# Nanobody design against a Sphingobium BrnT family toxin

The target was a BrnT family toxin from an unclassified Sphingobium, possibly a single domain of it: MRIEYDPSKRQKTLDARGLDFESIVMMFDRFHLIRTDERKDYGEVRYIMLGLLDERPVICVWTPRGDAIRVISMRIADDDEREIYWRELDRSR

The starting nanobody, numbered sequentially rather than by an antibody scheme, was: DVQLVESGGGLVQPGGSLRLSCAASESISRIDTMAWYRQGPGEQRELVAVILYDGTALYADSVKGRFTISRDNAKNMVYLLMSNLRPEDTAVYYCNRNRRSPWGQGTQVTVSS

Backbone model:
């Protein structure tokens, strides 16, 4: 699976938050919730993923691009989002 | 737990085709993501294909253009259509849901000349 991104934004996110856009592949291998990002019309379908990296809930916004995934942003989940993650994981069992 | 049972594997010659099936014990219409993984001899398990709730499919580079993932929510089934198989595709294939499921026993695919 190829990963695309703005290299400057990837580096800033890695430096500031310790999150690497390339790691999105690992999020698909753990429990995750995905919804279409409907906050505005982006001219493309964007997804918001609440998943797990390094045992921490993470929010990742991404979009399909042909046979690749373009990562738009990645951040640590806030307290409310983290609570949703663990609650939904418990419910999925 | 949602239980997943893989089937459809077998022995096939290079260039051949197989269709793998994954039967789920519960409705999969509420599952955001279903995926196929494979594990070759002495290798780590790797992601092969992903299908989202809306039918959007993503593929590992090694199988792009040759494999097709699909889902039938009415039958609680996920499929992996494998075409133009190569010896490197030899592995035990597993399906899993995006929320968390125990690994099944998998289904063996062997591609041998």
């Amino acid at each position: 699976m190829r990963i695309e991104y703005d290299p400057s934004k990837r580096q800033k996110t890695l430096d500031a938050r310790g999150l690497d856009f390339e790691s999105i592949v690992m999020m698909f291998d753990r429990f995750h919730l995905i919804r279409t990002d409907e906050r505005k019309d982006y001219g493309e379908v964007r997804y918001i993923m609440l998943g797990l990296l390094d045992e921490r809930p993470v929010i990742c916004v991404w979009t399909p691009r042909g046979d690749a995934i373009r990562v738009i942003s990645m951040r640590i989940a806030d307290d409310d989002e983290r609570e949703i993650y663990w609650r939904e994981l418990d419910r999925s069992r | 737990d949602v239980q997943l049972v893989e089937s459809g594997g077998g022995l096939v010659q290079p260039g051949g085709s197989l269709r793998l099936s994954c039967a789920a014990s519960e409705s999969i219409s509420r599952i955001d993501t279903m995926a196929w993984y494979r594990q070759g001899p002495g290798e780590q398990r790797e992601l092969v294909a992903v299908i989202l709730y809306d039918g959007t499919a993503l593929y590992a580079d090694s199988v792009k253009g040759r494999f097709t993932i699909s889902r039938d929510n009415a039958k609680n089934m996920v499929y992996l259509l494998m075409s133009n198989l190569r010896p490197e595709d030899t592995a035990v294939y597993y399906c899993n849901r995006n929320r968390r499921s125990p690994w099944g026993q998998g289904t063996q695919v062997t591609v041998s000349s």

All structures and binding changes described here were computational predictions, not observations.

## Y53T

The first mutant replaced Y53 in the binder's CDR2, which lay against target I34 and hydrogen-bonded to the side chain and backbone of target T36. The replacement was expected to hurt, and the starting design remained the template. The mutant could not be placed reliably on the target. Threonine kept a hydroxyl but probably lacked the reach to use it as tyrosine had.

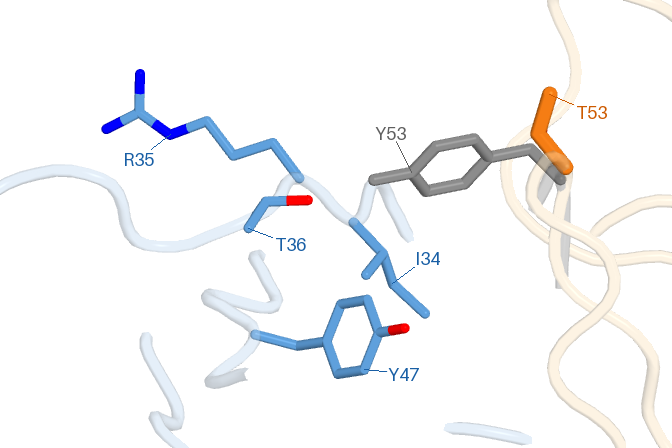
Y53T near target I34, R35, T36 and Y47, with the old side chain in gray, the new one in orange and target residues in blue. Dashes in these pictures mark polar contacts in a single prediction; some don't hold up in repeat predictions, and the text doesn't count them.

## T33R

Binder T33, in CDR1, packed against target H32 and hydrogen-bonded to it. With arginine there, the mutant underperformed badly in silico. No dependable binding mode emerged, perhaps because a long, charged side chain could not fit where a compact polar one had met the histidine.

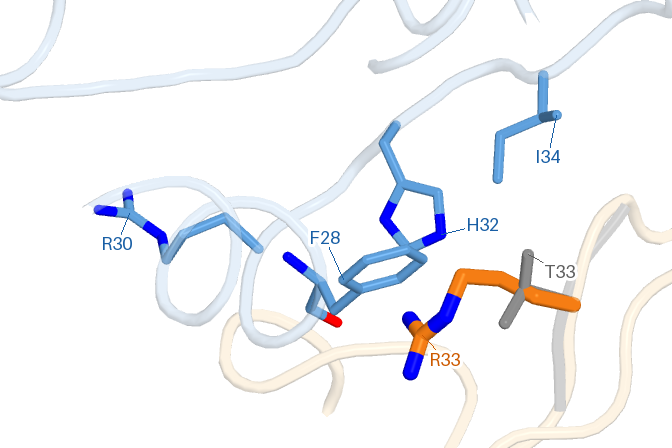
T33R superposed on the template's pose, with target F28, R30, H32 and I34.

## I31F

Binder I31, also in CDR1, had no consistent contact with the target. The phenylalanine mutant outperformed the template in silico and took its place. The new ring found no lasting partner either. Elsewhere, binder R100 no longer sat close to the like charge of target R93, which may have contributed, but no direct contact explained the gain.

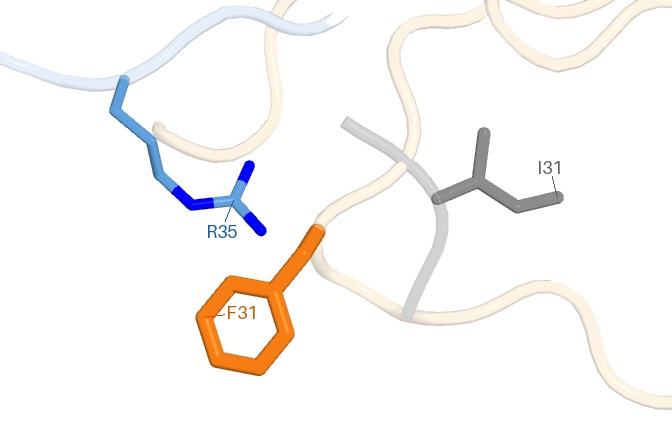
I31F near target R35, with the previous binder superposed on the new pose.

## Y53L

In the I31F template, binder Y53 still hydrogen-bonded to target T36. Leucine was expected to hurt considerably and was not kept. It made no stable contact, and binder Y37 and V50 both lost hold of target F28. Binder N98 gained a hydrogen bond to target H32, and binder R99 a salt bridge to target D29. Removing the link to T36 may have let the nanobody shift unfavorably.

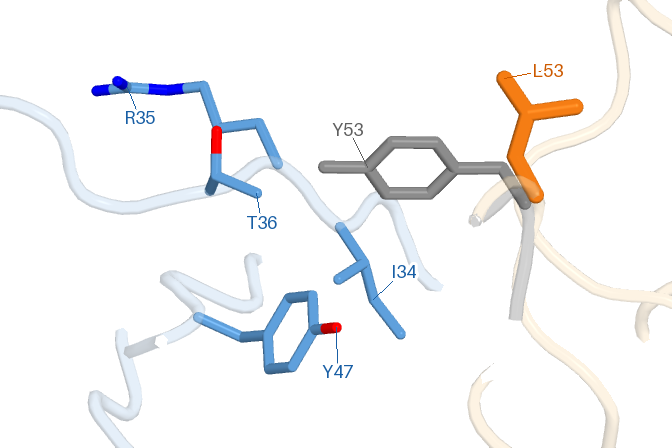
Y53L beside target I34, R35, T36 and Y47.

## F31R

This replacement put arginine in place of binder F31, which had no regular target partner. The mutant underperformed in silico, so phenylalanine stayed. Arginine was equally unengaged, while binder Y37 lost its hydrogen bond to the target F28 backbone and binder N98 gained one to target H32. Repulsion from nearby target R35 was conceivable, though the contacts did not establish a cause.

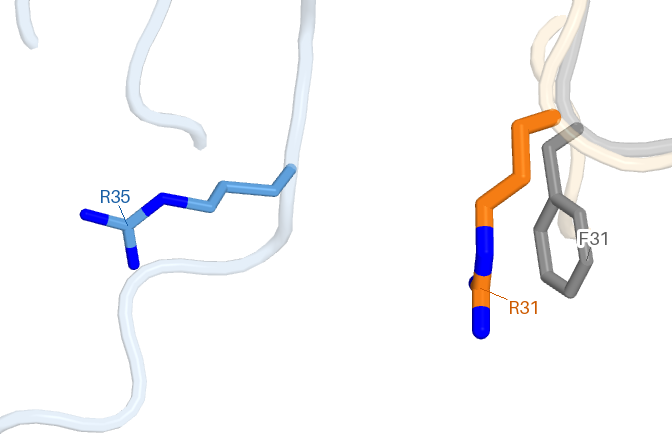
F31R shown with target R35.

## V50A

Binder V50, in CDR2, rested against target F28. Trimming it to alanine was expected to hurt severely, and valine was retained. The mutant had no trustworthy pose. A lone methyl group probably left too little hydrophobic surface to cover the target's aromatic ring.

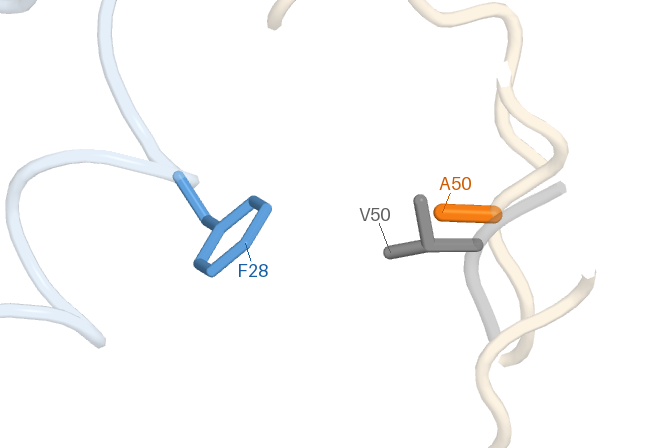
V50A next to target F28.

## R99G

Binder R99, in CDR3, only grazed target F31. The glycine replacement was expected to help, and I31F/R99G became the template. G99 lightly brushed the target from F28 through H32, and the backbone of binder N98 gained a hydrogen bond to target H32. Shedding a large, little-used side chain and adding flexibility plausibly let CDR3 settle closer to this loop.

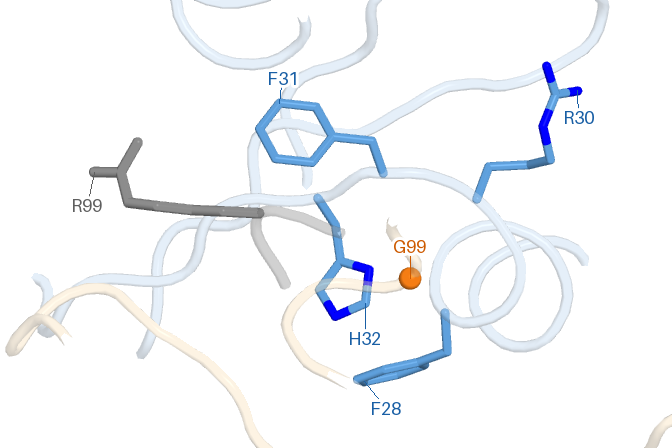
R99G with target F28, R30, F31 and H32, the previous binder superposed on the new pose.

## L52F

Binder L52, in CDR2, nestled against target I34, Y47 and W62. The phenylalanine mutant fell far short of the template in silico and was set aside. It yielded no convincing complex. Although the patch was hydrophobic, a rigid ring was probably the wrong size or shape for it.

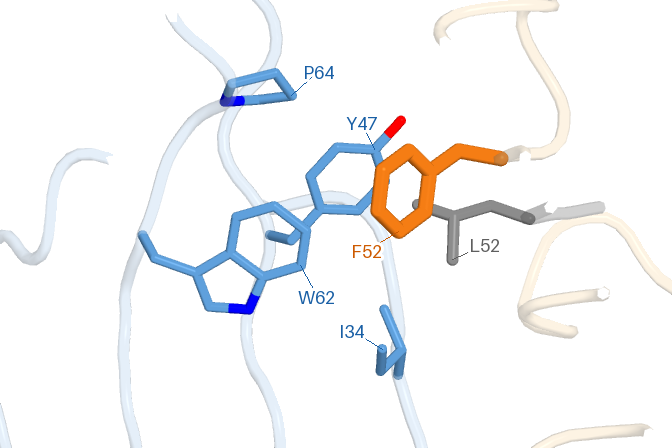
L52F among target I34, Y47, W62 and P64.

## Y53N

In the I31F/R99G template, binder Y53 no longer held any steady contact with the target. Replaced by asparagine, it gave a mutant that outperformed the template in silico and was carried forward. N53 was also unengaged, but binder D32 gained packing against target L33 and I34 and a hydrogen bond to the I34 backbone. Binder R100 lost its bond to the target E88 backbone.

Removing an idle ring may have let CDR1 approach the target strand. Threonine and leucine had been tried while Y53 still bonded to T36, so the difference could reflect the template as much as the side chain.

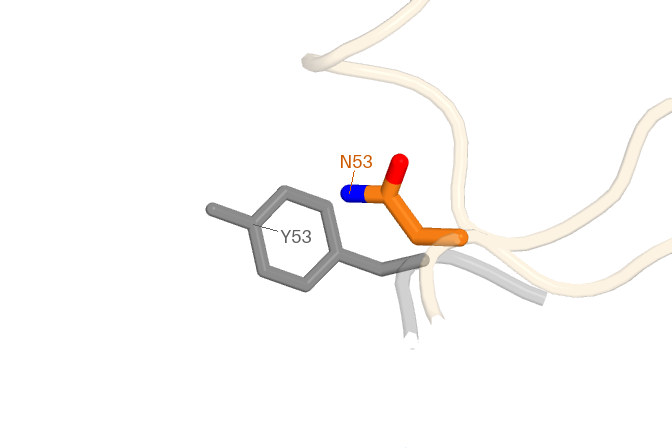
Y53N, with no target residue close enough to be drawn.

## N98W

Binder N98, in CDR3, packed against target F31 and hydrogen-bonded to target H32 through both its backbone and its side chain. Tryptophan was expected to hurt greatly and was dropped. The model found no reliable placement, suggesting that the indole was too bulky for such a close approach between backbones.

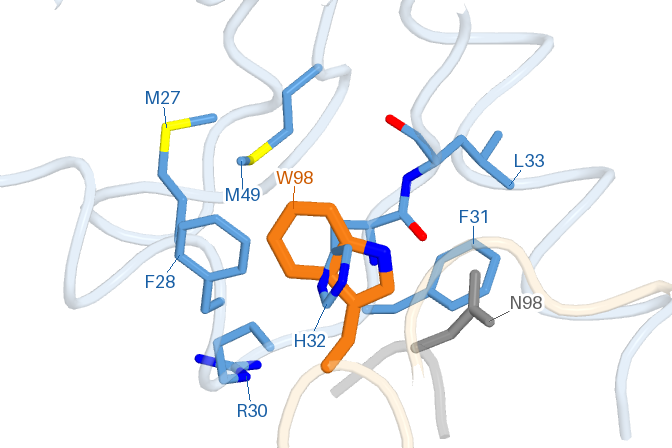
N98W superposed on the template's pose, with target M27, F28, R30, F31, H32, L33 and M49.

## N98Y

Tyrosine next replaced the same binder asparagine, with its ties to target F31 and H32. This mutant underperformed by a wide margin in silico, leaving N98 in place. Y98 packed against target R30 and F31 and hydrogen-bonded to target S92, but the bonds to H32 were gone.

Binder T56 gained packing on target Y47, whereas framework residues Y37, D61 and K64 lost polar links to target F28, M1 and D67, respectively. The ring seemed to find new partners at the cost of the overall fit.

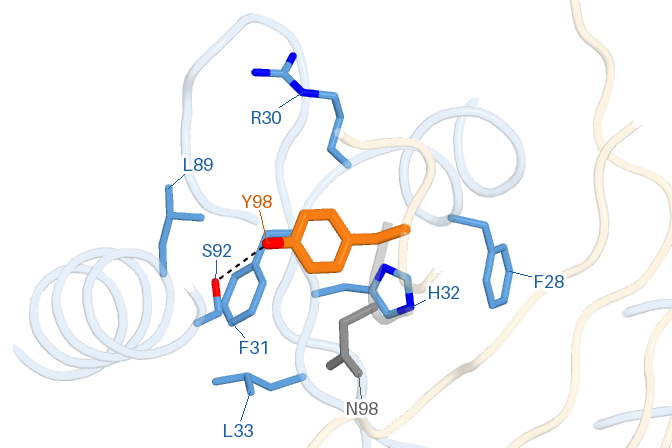
N98Y with target F28, R30, F31, H32, L33, L89 and S92.

## L52Y

Binder L52 now lay against target Y47 and W62. A tyrosine there was expected to hurt heavily, and the template stood. As with phenylalanine, no credible pose resulted, consistent with a site that had little room for an aromatic ring, with or without a hydroxyl.

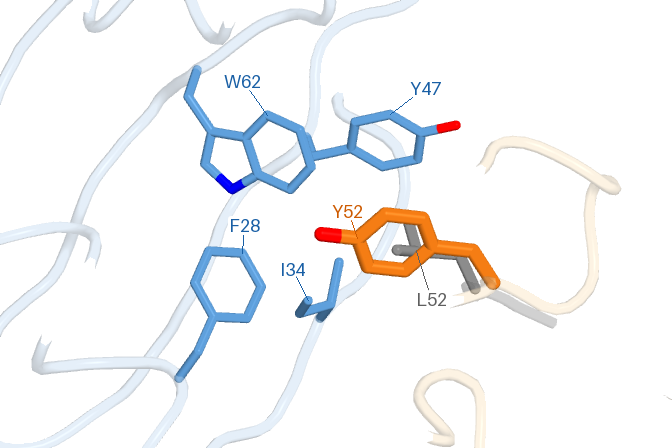
L52Y superposed on the template's pose, with target F28, I34, Y47 and W62.

## D54R

Binder D54, in CDR2, hydrogen-bonded to target Y47 and packed against it. The arginine mutant underperformed sharply in silico and was not adopted. R54 left Y47 to pack on target T36 and form a salt bridge with target E38. Binder R100 regained its bond to the target E88 backbone, but binder D32 lost its hold on target L33 and I34. The salt bridge apparently could not repay the loss at Y47 and along the strand.

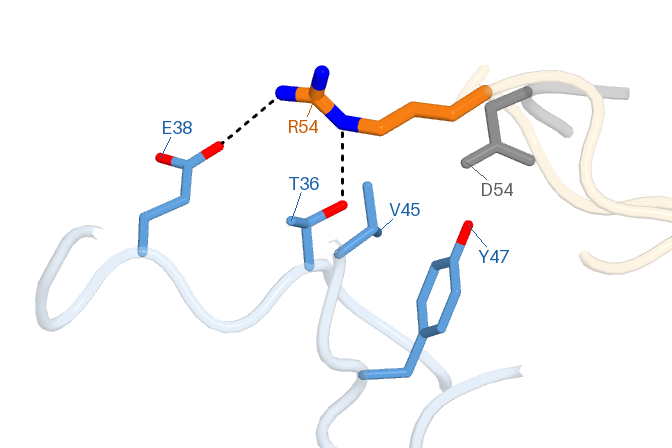
D54R beside target T36, E38, V45 and Y47.

## N98T

Threonine replaced binder N98, still packed on target F31 and bonded to target H32. The change was expected to hurt substantially, so asparagine remained. T98 touched H32 without hydrogen-bonding to it. Binder G99 lost its backbone bond to target F31, and binder D32 and R100 lost packing on target L33 and R93, respectively. Small size was evidently not enough, and branching near the backbone may have disturbed the pairing of the loops.

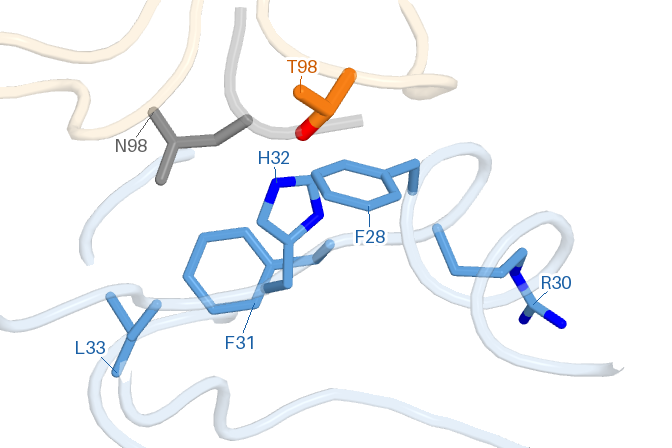
N98T with target F28, R30, F31, H32 and L33.

## L52F in the I31F/R99G/Y53N template

Phenylalanine was tried again at binder L52, whose partners were target Y47 and W62. Once more the mutant underperformed badly in silico and was discarded. Its position on the target was unresolved, so shrinking neighboring residue 53 had apparently not made room for a ring.

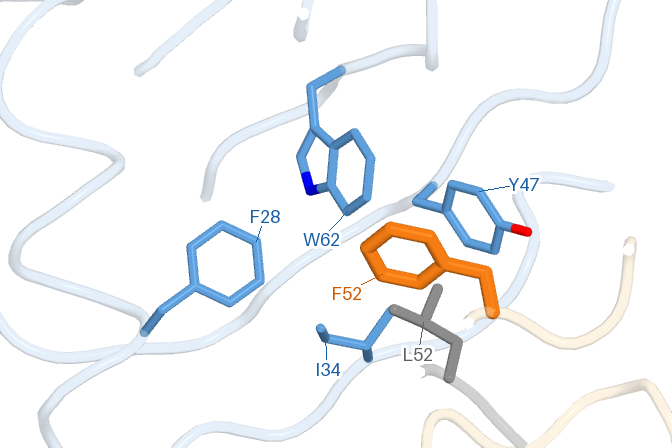
L52F with target F28, I34, Y47 and W62.

## R100L

Binder R100, in CDR3, packed against target F31, L89, S92 and R93, and hydrogen-bonded to S92 and the L89 backbone. Leucine was expected to help, and this mutant became the template. L100 kept only the packing on F31 and S92, while binder L58 gained contact with target M1. Binder N98 lost part of its hydrogen bonding to target H32, and binder G99 its backbone bond to target F31.

The prediction thus improved despite lost polar contacts. A neutral, hydrophobic side chain may have suited target F31 better and avoided placing a positive charge beside target R93.

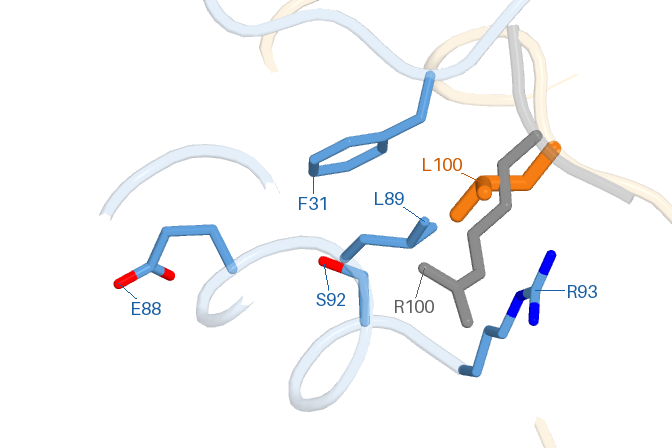
R100L near target F31, E88, L89, S92 and R93.

## D54T

This mutant exchanged binder D54, bonded to and packed against target Y47, for threonine. It performed about as well as the template in silico, and aspartate was kept. T54 preserved both kinds of contact with Y47. The binder N98 backbone regained a bond to target H32, while binder D61 lost one to the target M1 backbone. A short hydrogen-bonding side chain seemed to matter more here than negative charge.

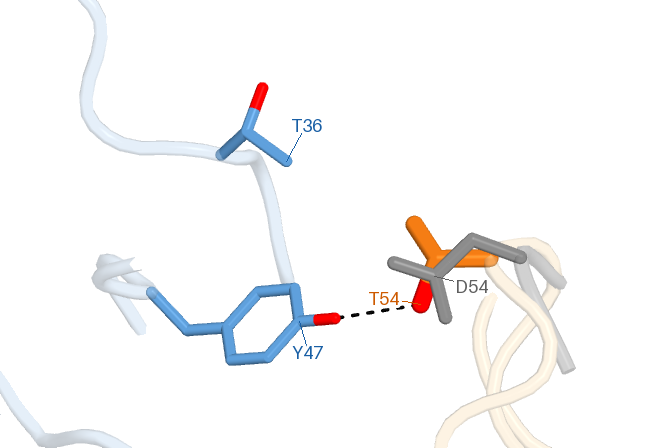
D54T alongside target T36 and Y47.

## L100M

Binder L100, lying against target F31 and S92, was replaced by methionine. This was expected neither to help nor to hurt, and leucine stayed. M100 reached target L89 and R93 as well, and the binder N98 backbone regained a bond to target H32. The wider contact brought no clear benefit, suggesting that either neutral, hydrophobic side chain sufficed.

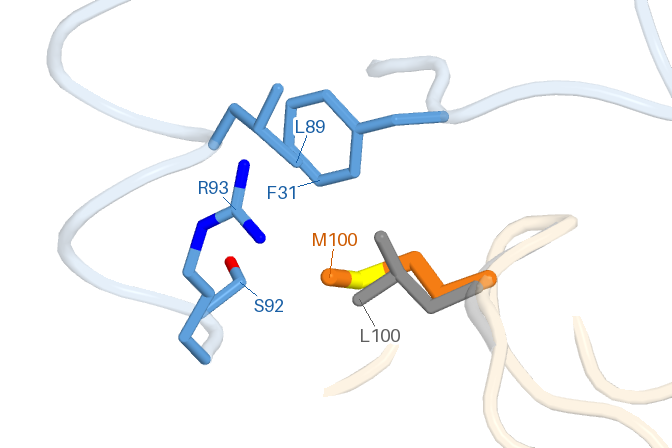
L100M with target F31, L89, S92 and R93.

## The final design and what the predictions favored

The best design was I31F/R99G/Y53N/R100L, which far outperformed the starting nanobody in silico and had a confidently predicted interface: DVQLVESGGGLVQPGGSLRLSCAASESISRFDTMAWYRQGPGEQRELVAVILNDGTALYADSVKGRFTISRDNAKNMVYLLMSNLRPEDTAVYYCNRNGLSPWGQGTQVTVSS

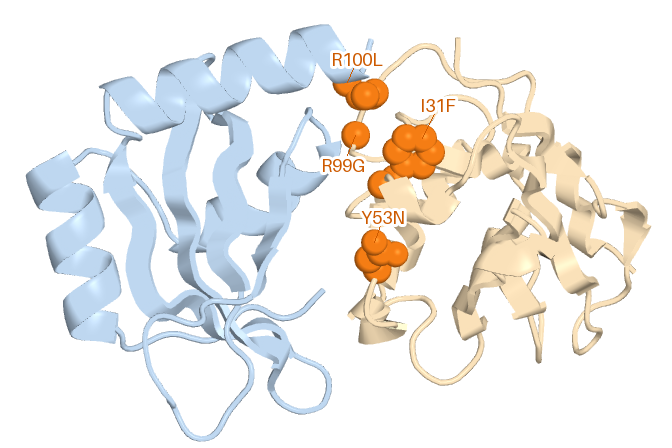
The whole final complex, with the target in pale blue, the binder in pale orange and the side chains that differ from the start as orange spheres.

The predictions favored a closely fitted aliphatic surface against the target's aromatic residues. Binder L47, V50 and L58 covered target F28, and binder L52 met target I34, Y47 and W62. Valine at 50 and leucine at 52 were preferred to every alternative tried. Binder Y37, T56, D61, K64 and R97 added polar contacts around this core, although they, like L47 and L58, were never varied.

Around target H32 and I34, the model favored compact polar residues: binder D32 at the I34 backbone, and binder T33 and N98 at H32. Target Y47 accepted a short hydrogen-bonding partner at binder position 54, either aspartate or threonine. In CDR3, glycine at 99 and leucine or methionine at 100 suited the region around target F31. Binder F31 and N53 appeared to help indirectly, and replacing Y53 paid off only in a template where it had already left target T36.

The predictions argued against aromatic rings at binder positions 52 and 98, threonine at 98 and alanine at 50. Arginine was disfavored at binder positions 31, 33, 54, 99 and 100, even where it formed a salt bridge or hydrogen bonds.